The target, a pathogenicity locus protein from Methanomassiliicoccales (possibly one domain of it): MGEQEEVVAELMKLPSVSEKCCIGMYLLGIRSIDDLKGKEPDDLYAALQQRKDFYAEPCMHKMLKIAVGMAEKGIVRK

The starting antibody Fv, with heavy (HC) and light (LC) variable domains: VH: QVQLVQSGAEVKKPGSSVKVSCKASGGAPNTYLNSWVRQAPGQGLEWMGGILPILDFTNYAQKFQGRVTITADESTSTAYMELSSLRSEDTAVYYCARRSLSDLEENFWGQGTLVTVSS VL: DIQMTQSPSSLSASVGDRVTITCRASQSVSNQLNWYQQKPGKAPKLLIYAASSLASGVPSRFSGSGSGTDFTLTISSLQPEDFATYYCQQFDNFPWTFGQGTKVEIK

In silico complex, binder last:
């Protein structure tokens, strides 16, 4: 099992965040839910938009806001 | 255990607005997504939008963007949906629904509010 | 927006029959799918959450399966109280979306 698959599985514990969005976060260097704390969702989305190897869906902007917020509040899926 | 009680039926004229309330008994954690779903007569369920108060997050289905406003008052455990510029095709039963994003089994619905738009 | 397509739109079956309803998403929603039952004049009731988990108080004749794009709700032995309309709903991506519904009628 590769590092990307393990990290994506961990990130998917965040509520209302798609697998594609979690892959995007991994590509940006996010390796844990804790890594999201203090990040700016607008900056994360802009970084995804700059990538040529990833399609940043418009809905992912909202997902990144939720992901950062939930990480900071410690809210994960049961 | 959680009961969602909605405001009563309304009859509205085209071009006006309606604001439906949804009060939770037994607590209304700001960690629930508060959604509004409507159902026109004989039709299916249509998600309109929702609010997650802990993050000050709202999202609206594109069809309703610009006409719908969803708000929450945490002190009274009440969510609101306001739909403006009403048309006859907005005649529907409007449901509030609350669900936990972390405990996926927690899913509660109000009794529905009939809004009739007629000339 | 993720389109959810249910099949069939309606069906008639006898008490005791096995009933199968399918739901297809226009893109993967992983396991983030609910099934609801709605009887005339009532709010929807959660039956299955997270594709396959049975909600509390729901009879064990109801089951859900699938992940990704293809999902199935099964009623193993249809009872008279099961006539209703059934909806799938994804919660993977905003806006949340429902399937168009499947009406189950008892012969």
């Amino acid at each position: 099992m590769g590092e990307q698959e393990e990290v994506v599985a961990e990130l998917m514990k965040l509520p209302s965040v798609s697998e594609k969005c979690c892959i995007g976060m991994y590509l940006l260097g996010i390796r844990s839910i804790d890594d999201l704390k203090g990040k700016e969702p607008d900056d994360l989305y802009a970084a995804l938009q700059q990538r040529k190897d990833f399609y940043a869906e418009p809905c992912m902007h909202k997902m990144l806001k939720i992901a950062v917020g939930m990480a900071e509040k410690g809210i994960v899926r049961k | 255990q959680v009961q969602l009680v909605q405001s009563g039926a309304e009859v509205k004229k085209p071009g006006s607005s309606v604001k439906v309330s949804c009060k939770a008994s037994g607590g209304a954690p700001n960690t629930y997504l508060n959604s509004w779903v409507r159902q026109a007569p004989g039709q299916g369920l249509e998600w309109m939008g929702g609010i997650l108060p802990i993050l000050d997050f709202t999202n609206y289905a594109q069809k309703f963007q610009g006409r719908v406003t969803i708000t929450a008052d945490e002190s009274t455990s009440t969510a609101y949906m306001e739909l403006s510029s009403l048309r006859s095709e907005d005649t529907a039963v409007y449901y509030c629904a609350r669900r936990s994003l972390s405990d996926l089994e927690e899913n509660f619905w109000g009794q529905g509010t009939l809004v009739t738009v007629s000339s | 927006d993720i389109q959810m397509t249910q099949s069939p739109s309606s069906l008639s079956a006898s008490v005791g029959d096995r009933v199968t309803i399918t739901c297809r998403a226009s893109q993967s929603v992983s396991n983030q799918l609910n099934w609801y039952q709605q009887k005339p004049g009532k709010a929807p009731k959660l039956l299955i959450y997270a594709a396959s988990s049975l909600a509390s108080g729901v009879p064990s004749r109801f089951s859900g399966s699938g992940s990704g794009t293809d999902f199935t709700l099964t009623i193993s032995s249809l009872q008279p109280e099961d006539f209703a309309t059934y909806y799938c709903q994804q919660f993977d991506n905003f806006p949340w979306t429902f399937g168009q519904g499947t009406k189950v009628e008892i012969k």

The site combines a helical stretch of the target, from Lys62 to Lys73, with loop residues around Pro15 and the tail ending at Lys78. Numbering is sequential along each chain, and antibody residues are marked HC or LC. Nothing here is measured: the structures are predicted, and each mutation's effect is inferred from how a model rates the interface.

The first candidate is HC p.Leu55Ser + p.Asn59Leu. In CDR-H2, Leu55 lies against target Ile66, Gly69 and Met70, and Asn59 against Lys62. Predicted affinity falls sharply, and the model cannot place the antibody reliably. Serine probably leaves the hydrophobic helix face uncovered, though either mutation could be responsible.

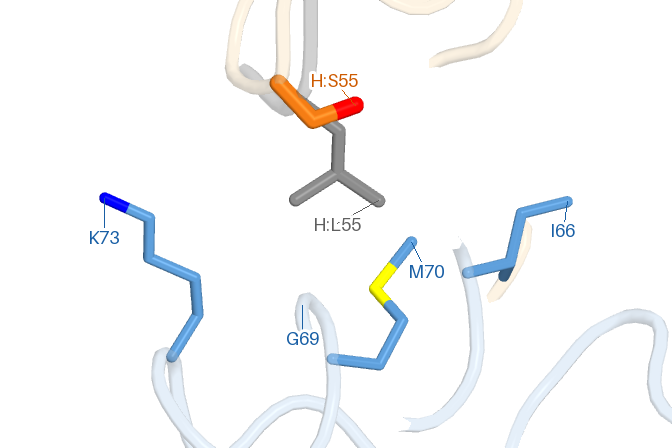
HC p.Leu55Ser laid onto the earlier pose by target Ile66, Gly69 and Met70, with the old side chain gray, the new one orange and target residues blue. Throughout, dashed lines are the polar contacts of just the one model drawn; a bond that most other predictions lack is treated as absent in the text.

HC p.Leu55Phe + p.Leu101Phe enlarges the same leucine and one in CDR-H3 that touches target Pro15. This is expected to be a much weaker binder, with no dependable pose. Both rings are hydrophobic, but one or both may be too bulky.

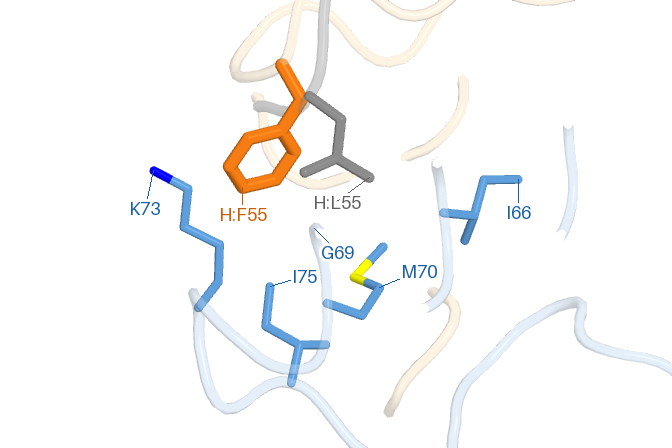
HC p.Leu55Phe laid onto the earlier pose, near target Ile66, Gly69 and Met70.

In HC p.Ile54Glu + p.Phe57Tyr, the isoleucine being replaced rests on target Lys73 and the phenylalanine on Lys62 and Ile66. The pair is predicted to impair binding severely, and the complex becomes uncertain. Glutamate might seem suited to a lysine, but the isoleucine may be using that lysine's hydrocarbon stem. The tyrosine's share is unknown.

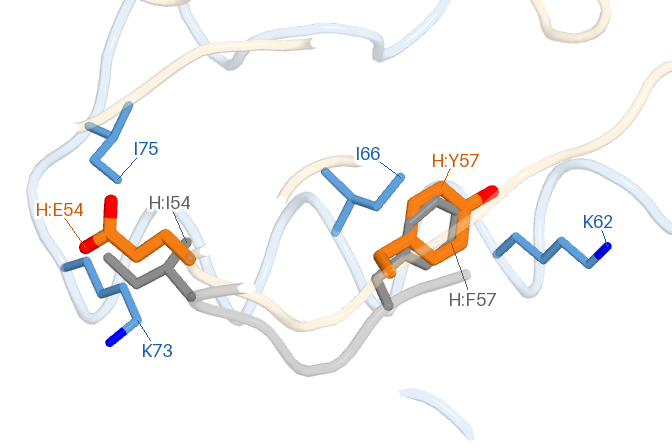
HC p.Ile54Glu + p.Phe57Tyr with target Lys62, Ile66, Lys73 and Ile75.

HC p.Leu101Thr + LC p.Asp92Glu alters the residues touching target Pro15 and Ser18, respectively. By the model, the antibody is far less likely to bind, and it finds no settled position. Threonine may be too short to cover the proline, or glutamate too long beside the serine.

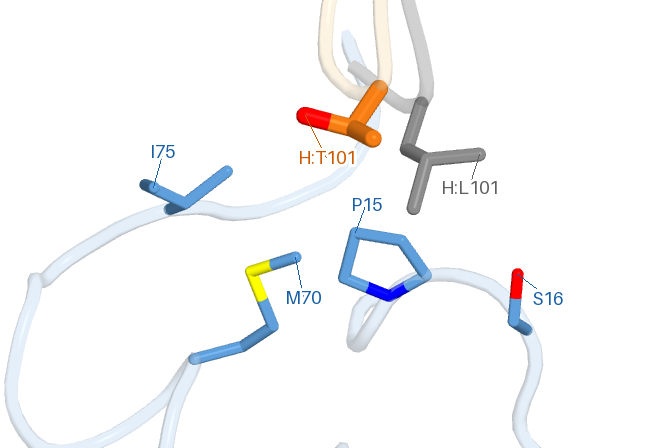
HC p.Leu101Thr laid onto the earlier pose, near target Pro15, Ser16 and Met70.

LC p.Gln32Trp replaces a CDR-L1 glutamine that lies along target Arg77 and hydrogen-bonds to it. Predicted affinity falls, leaving the pose in doubt. Tryptophan can stack with arginine, but it lacks glutamine's hydrogen-bond acceptor and probably needs more room.

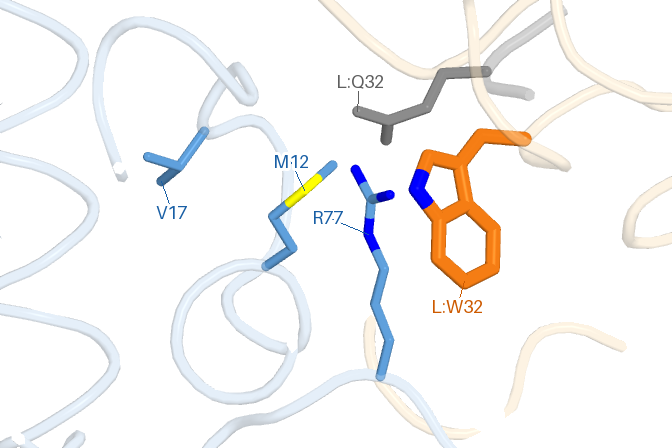
LC p.Gln32Trp with target Met12, Val17 and Arg77.

LC p.Asp92Thr + p.Phe94Tyr changes the CDR-L3 residues against target Ser18 and Ile66. Predicted affinity is essentially unchanged, so the starting sequence remains the working design. Both new residues keep those partners, while LC Gln32 trades its hydrogen bond to Arg77 for one to the target's Val17 backbone. The charge at LC 92 appears dispensable.

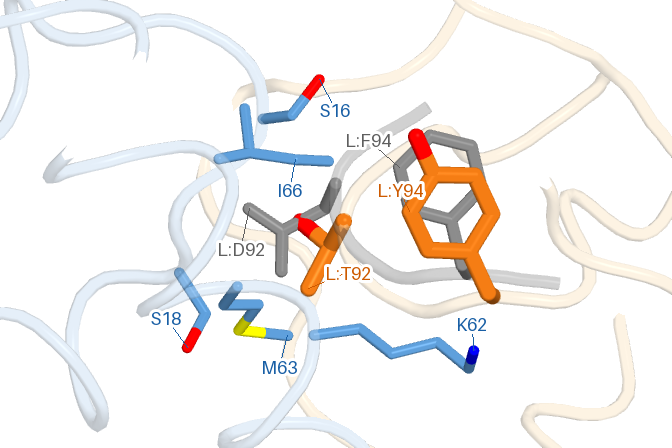
LC p.Asp92Thr + p.Phe94Tyr with target Ser18, Met63 and Ile66.

HC p.Ser102Met + LC p.Asp92Thr pairs that threonine, again at the Ser18 contact, with a mutation of the serine whose backbone hydrogen-bonds to that of target Lys78. The candidate is about as likely to bind, by the model, and is not kept. Methionine preserves the backbone bond and reaches target Ile75, but the threonine only grazes its surroundings, and LC Gln32 switches partners as before. Small gains and losses may cancel.

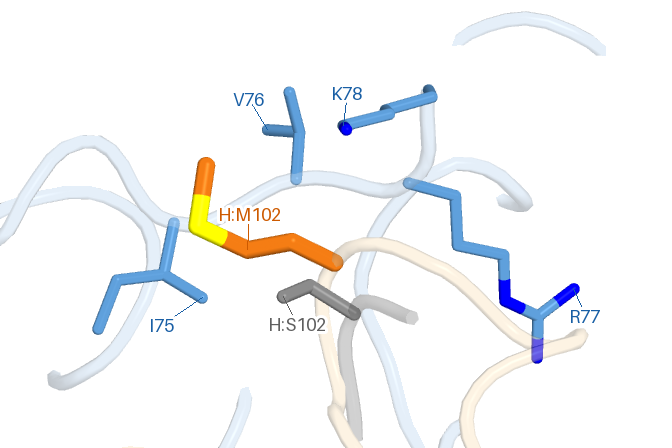
HC p.Ser102Met beside target Ile75, Val76, Arg77 and Lys78.

HC p.Asp103Lys reverses the charge of a residue that lies against target Lys78 and forms a salt bridge with it. Predicted affinity drops steeply, and no reliable complex emerges. The likely cause is that an attraction has become a repulsion beside a basic tail.

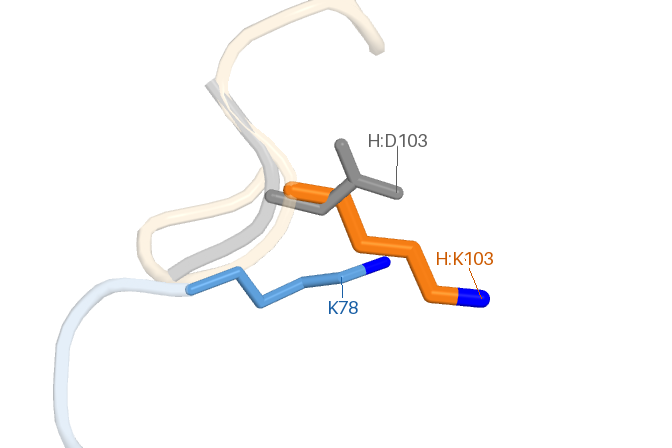
HC p.Asp103Lys laid onto the earlier pose, with target Lys78.

HC p.Leu52Ile + p.Phe57Glu changes a leucine touching target Met70 and the ring against Lys62 and Ile66. This is predicted to improve binding and becomes the working design. The isoleucine meets both Ile66 and Met70, and the glutamate lies along Lys65 and Ile66. The HC Thr58 backbone gains a hydrogen bond to target Lys62, HC Leu101 reaches Met70, and LC Gln32 reaches Met12. Meanwhile LC Asn93 loses target Cys59, and LC Phe94 loses Ile66. The antibody seems to settle differently on the helix, though neither mutation can be credited alone.

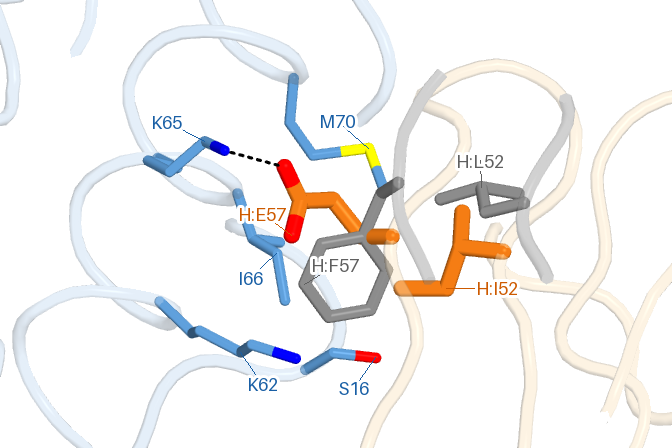
HC p.Leu52Ile + p.Phe57Glu with target Lys62, Lys65, Ile66 and Met70.

LC p.Gln32Trp returns on this background, where the glutamine touches target Met12 and hydrogen-bonds to Arg77. The candidate is expected to be a far weaker binder, and its placement is unresolved. As before, a slim polar side chain seems to suit this spot better than an indole.

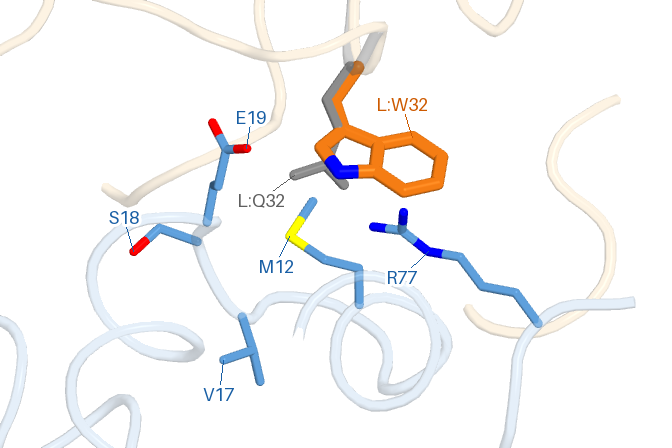
LC p.Gln32Trp laid onto the earlier pose, near target Met12, Val17 and Arg77.

HC p.Ile52Met swaps the isoleucine lying across target Ile66 and Met70. It is predicted to impair binding greatly, with no trustworthy pose. Since leucine and isoleucine both work in the model, the position probably favors a compact, branched side chain over a long, flexible one.

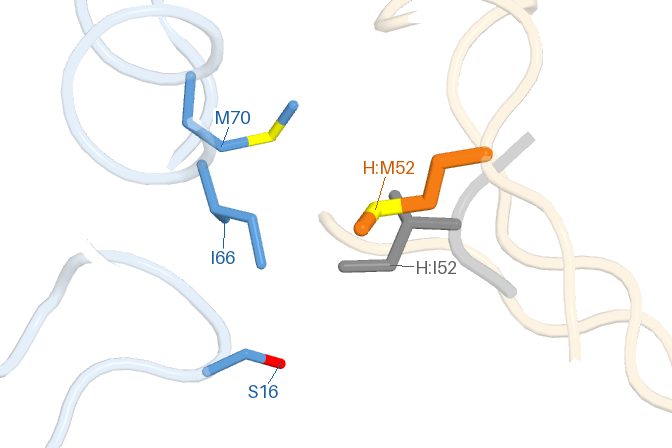
HC p.Ile52Met with target Ser16, Ile66 and Met70.

HC p.Ser102Glu revisits the serine that pairs through its backbone with target Lys78. Predicted affinity rises, and the mutation joins the working design. Glutamate keeps that bond and touches target Ile75. Methionine made the same contacts without a net gain, albeit in a different background, so the benefit may come from negative charge near target Arg77 and Lys78, although no new salt bridge appears.

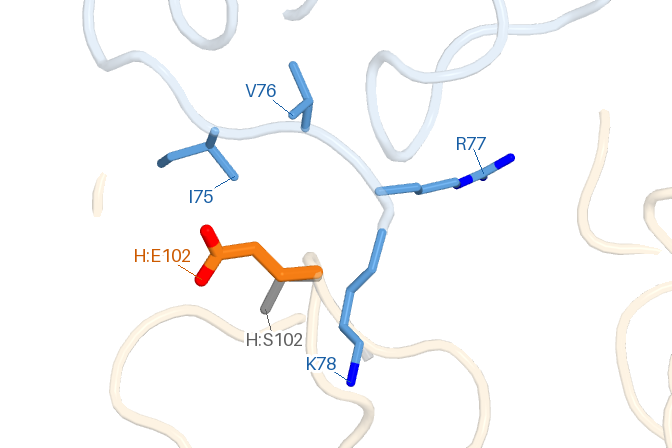
HC p.Ser102Glu beside target Ile75, Val76, Arg77 and Lys78.

HC p.Arg99His + p.Asp103Tyr replaces an arginine close to the like-charged target Arg77, along with the aspartate bridging to Lys78. By the model, this candidate is much less likely to bind, and its docking is uncertain. Any relief of repulsion is probably outweighed by losing the salt bridge, consistent with the lysine result at HC 103. The histidine's own effect is unknown.

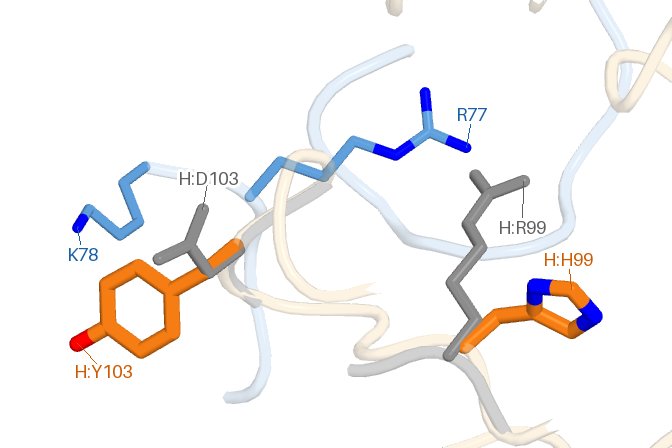
HC p.Arg99His + p.Asp103Tyr laid onto the earlier pose, with target Arg77 and Lys78.

HC p.Glu57Ile + LC p.Asn93Ser changes the glutamate against target Lys65 and Ile66 and the asparagine against Ser18 and Met63. The result is expected to be a stronger binder, and both mutations are carried forward. Isoleucine keeps the glutamate's partners, serine only brushes the asparagine's, and LC Ser28 loses a hydrogen bond to target Glu19. These contacts do not explain the gain, but they suggest that HC 57 needs no charge and may simply cover nonpolar surface.

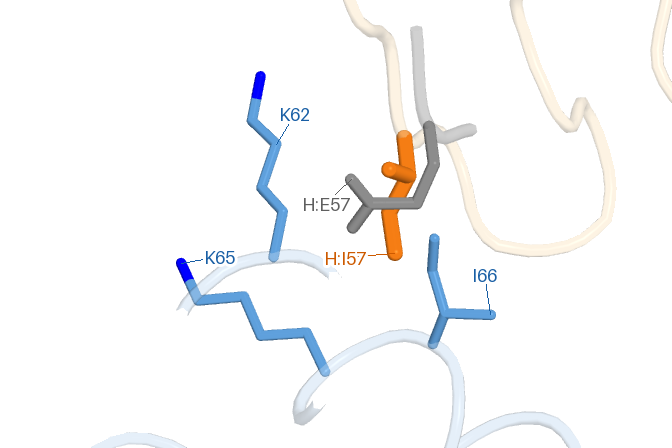
HC p.Glu57Ile with target Lys62, Lys65 and Ile66.

HC p.Leu55Lys replaces the leucine that now spans target Ile66, Gly69, Met70 and Lys73. Predicted affinity falls a long way, and the model loses a well-defined complex. Lysine would presumably bring a charge onto a hydrophobic patch already bordered by lysines.

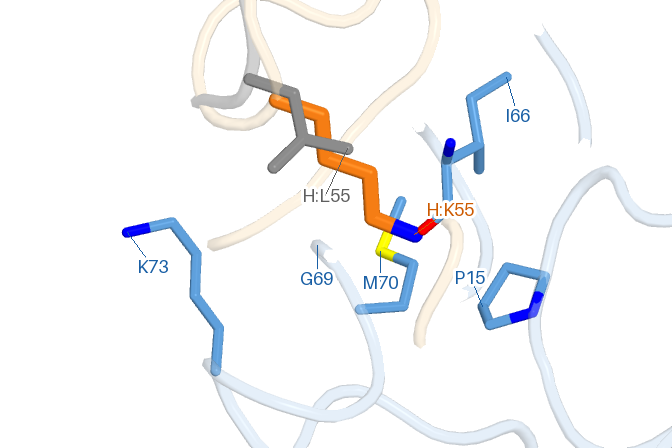
HC p.Leu55Lys laid onto the earlier pose, near target Ile66, Gly69, Met70 and Lys73.

The best design overall carries HC p.Leu52Ile + p.Phe57Ile + p.Ser102Glu and LC p.Asn93Ser. It has a confidently modelled interface and is expected to be a much stronger binder than the start.

Its sequence: VH: QVQLVQSGAEVKKPGSSVKVSCKASGGAPNTYLNSWVRQAPGQGLEWMGGIIPILDITNYAQKFQGRVTITADESTSTAYMELSSLRSEDTAVYYCARRSLEDLEENFWGQGTLVTVSS VL: DIQMTQSPSSLSASVGDRVTITCRASQSVSNQLNWYQQKPGKAPKLLIYAASSLASGVPSRFSGSGSGTDFTLTISSLQPEDFATYYCQQFDSFPWTFGQGTKVEIK

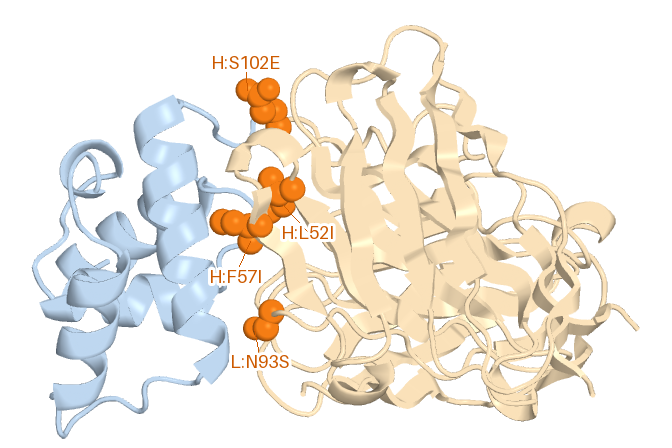
The whole final complex, target pale blue and antibody pale orange, with side chains that differ from the start as orange spheres.

The predictions favor branched aliphatic side chains over the target's helix: isoleucine at HC 52, 54 and 57 and leucine at HC 55, covering Lys65, Ile66, Gly69, Met70 and Lys73, with HC Leu101 joining Pro15 to Met70. The evidence is most direct at HC 52 and 55, since the others changed only in pairs. Against the target's tail they favor acidic residues, with HC Glu102 touching Ile75 and pairing with the Lys78 backbone, and HC Asp103 forming the salt bridge. LC 32 suits a slim hydrogen-bonding glutamine between target Met12 and Arg77, while LC 92 to 94 tolerate some modest substitutions. The predictions argue against positive charge at HC 55 or 103, methionine at HC 52 and tryptophan at LC 32, and less certainly against shrinking or enlarging the leucines at HC 55 and 101.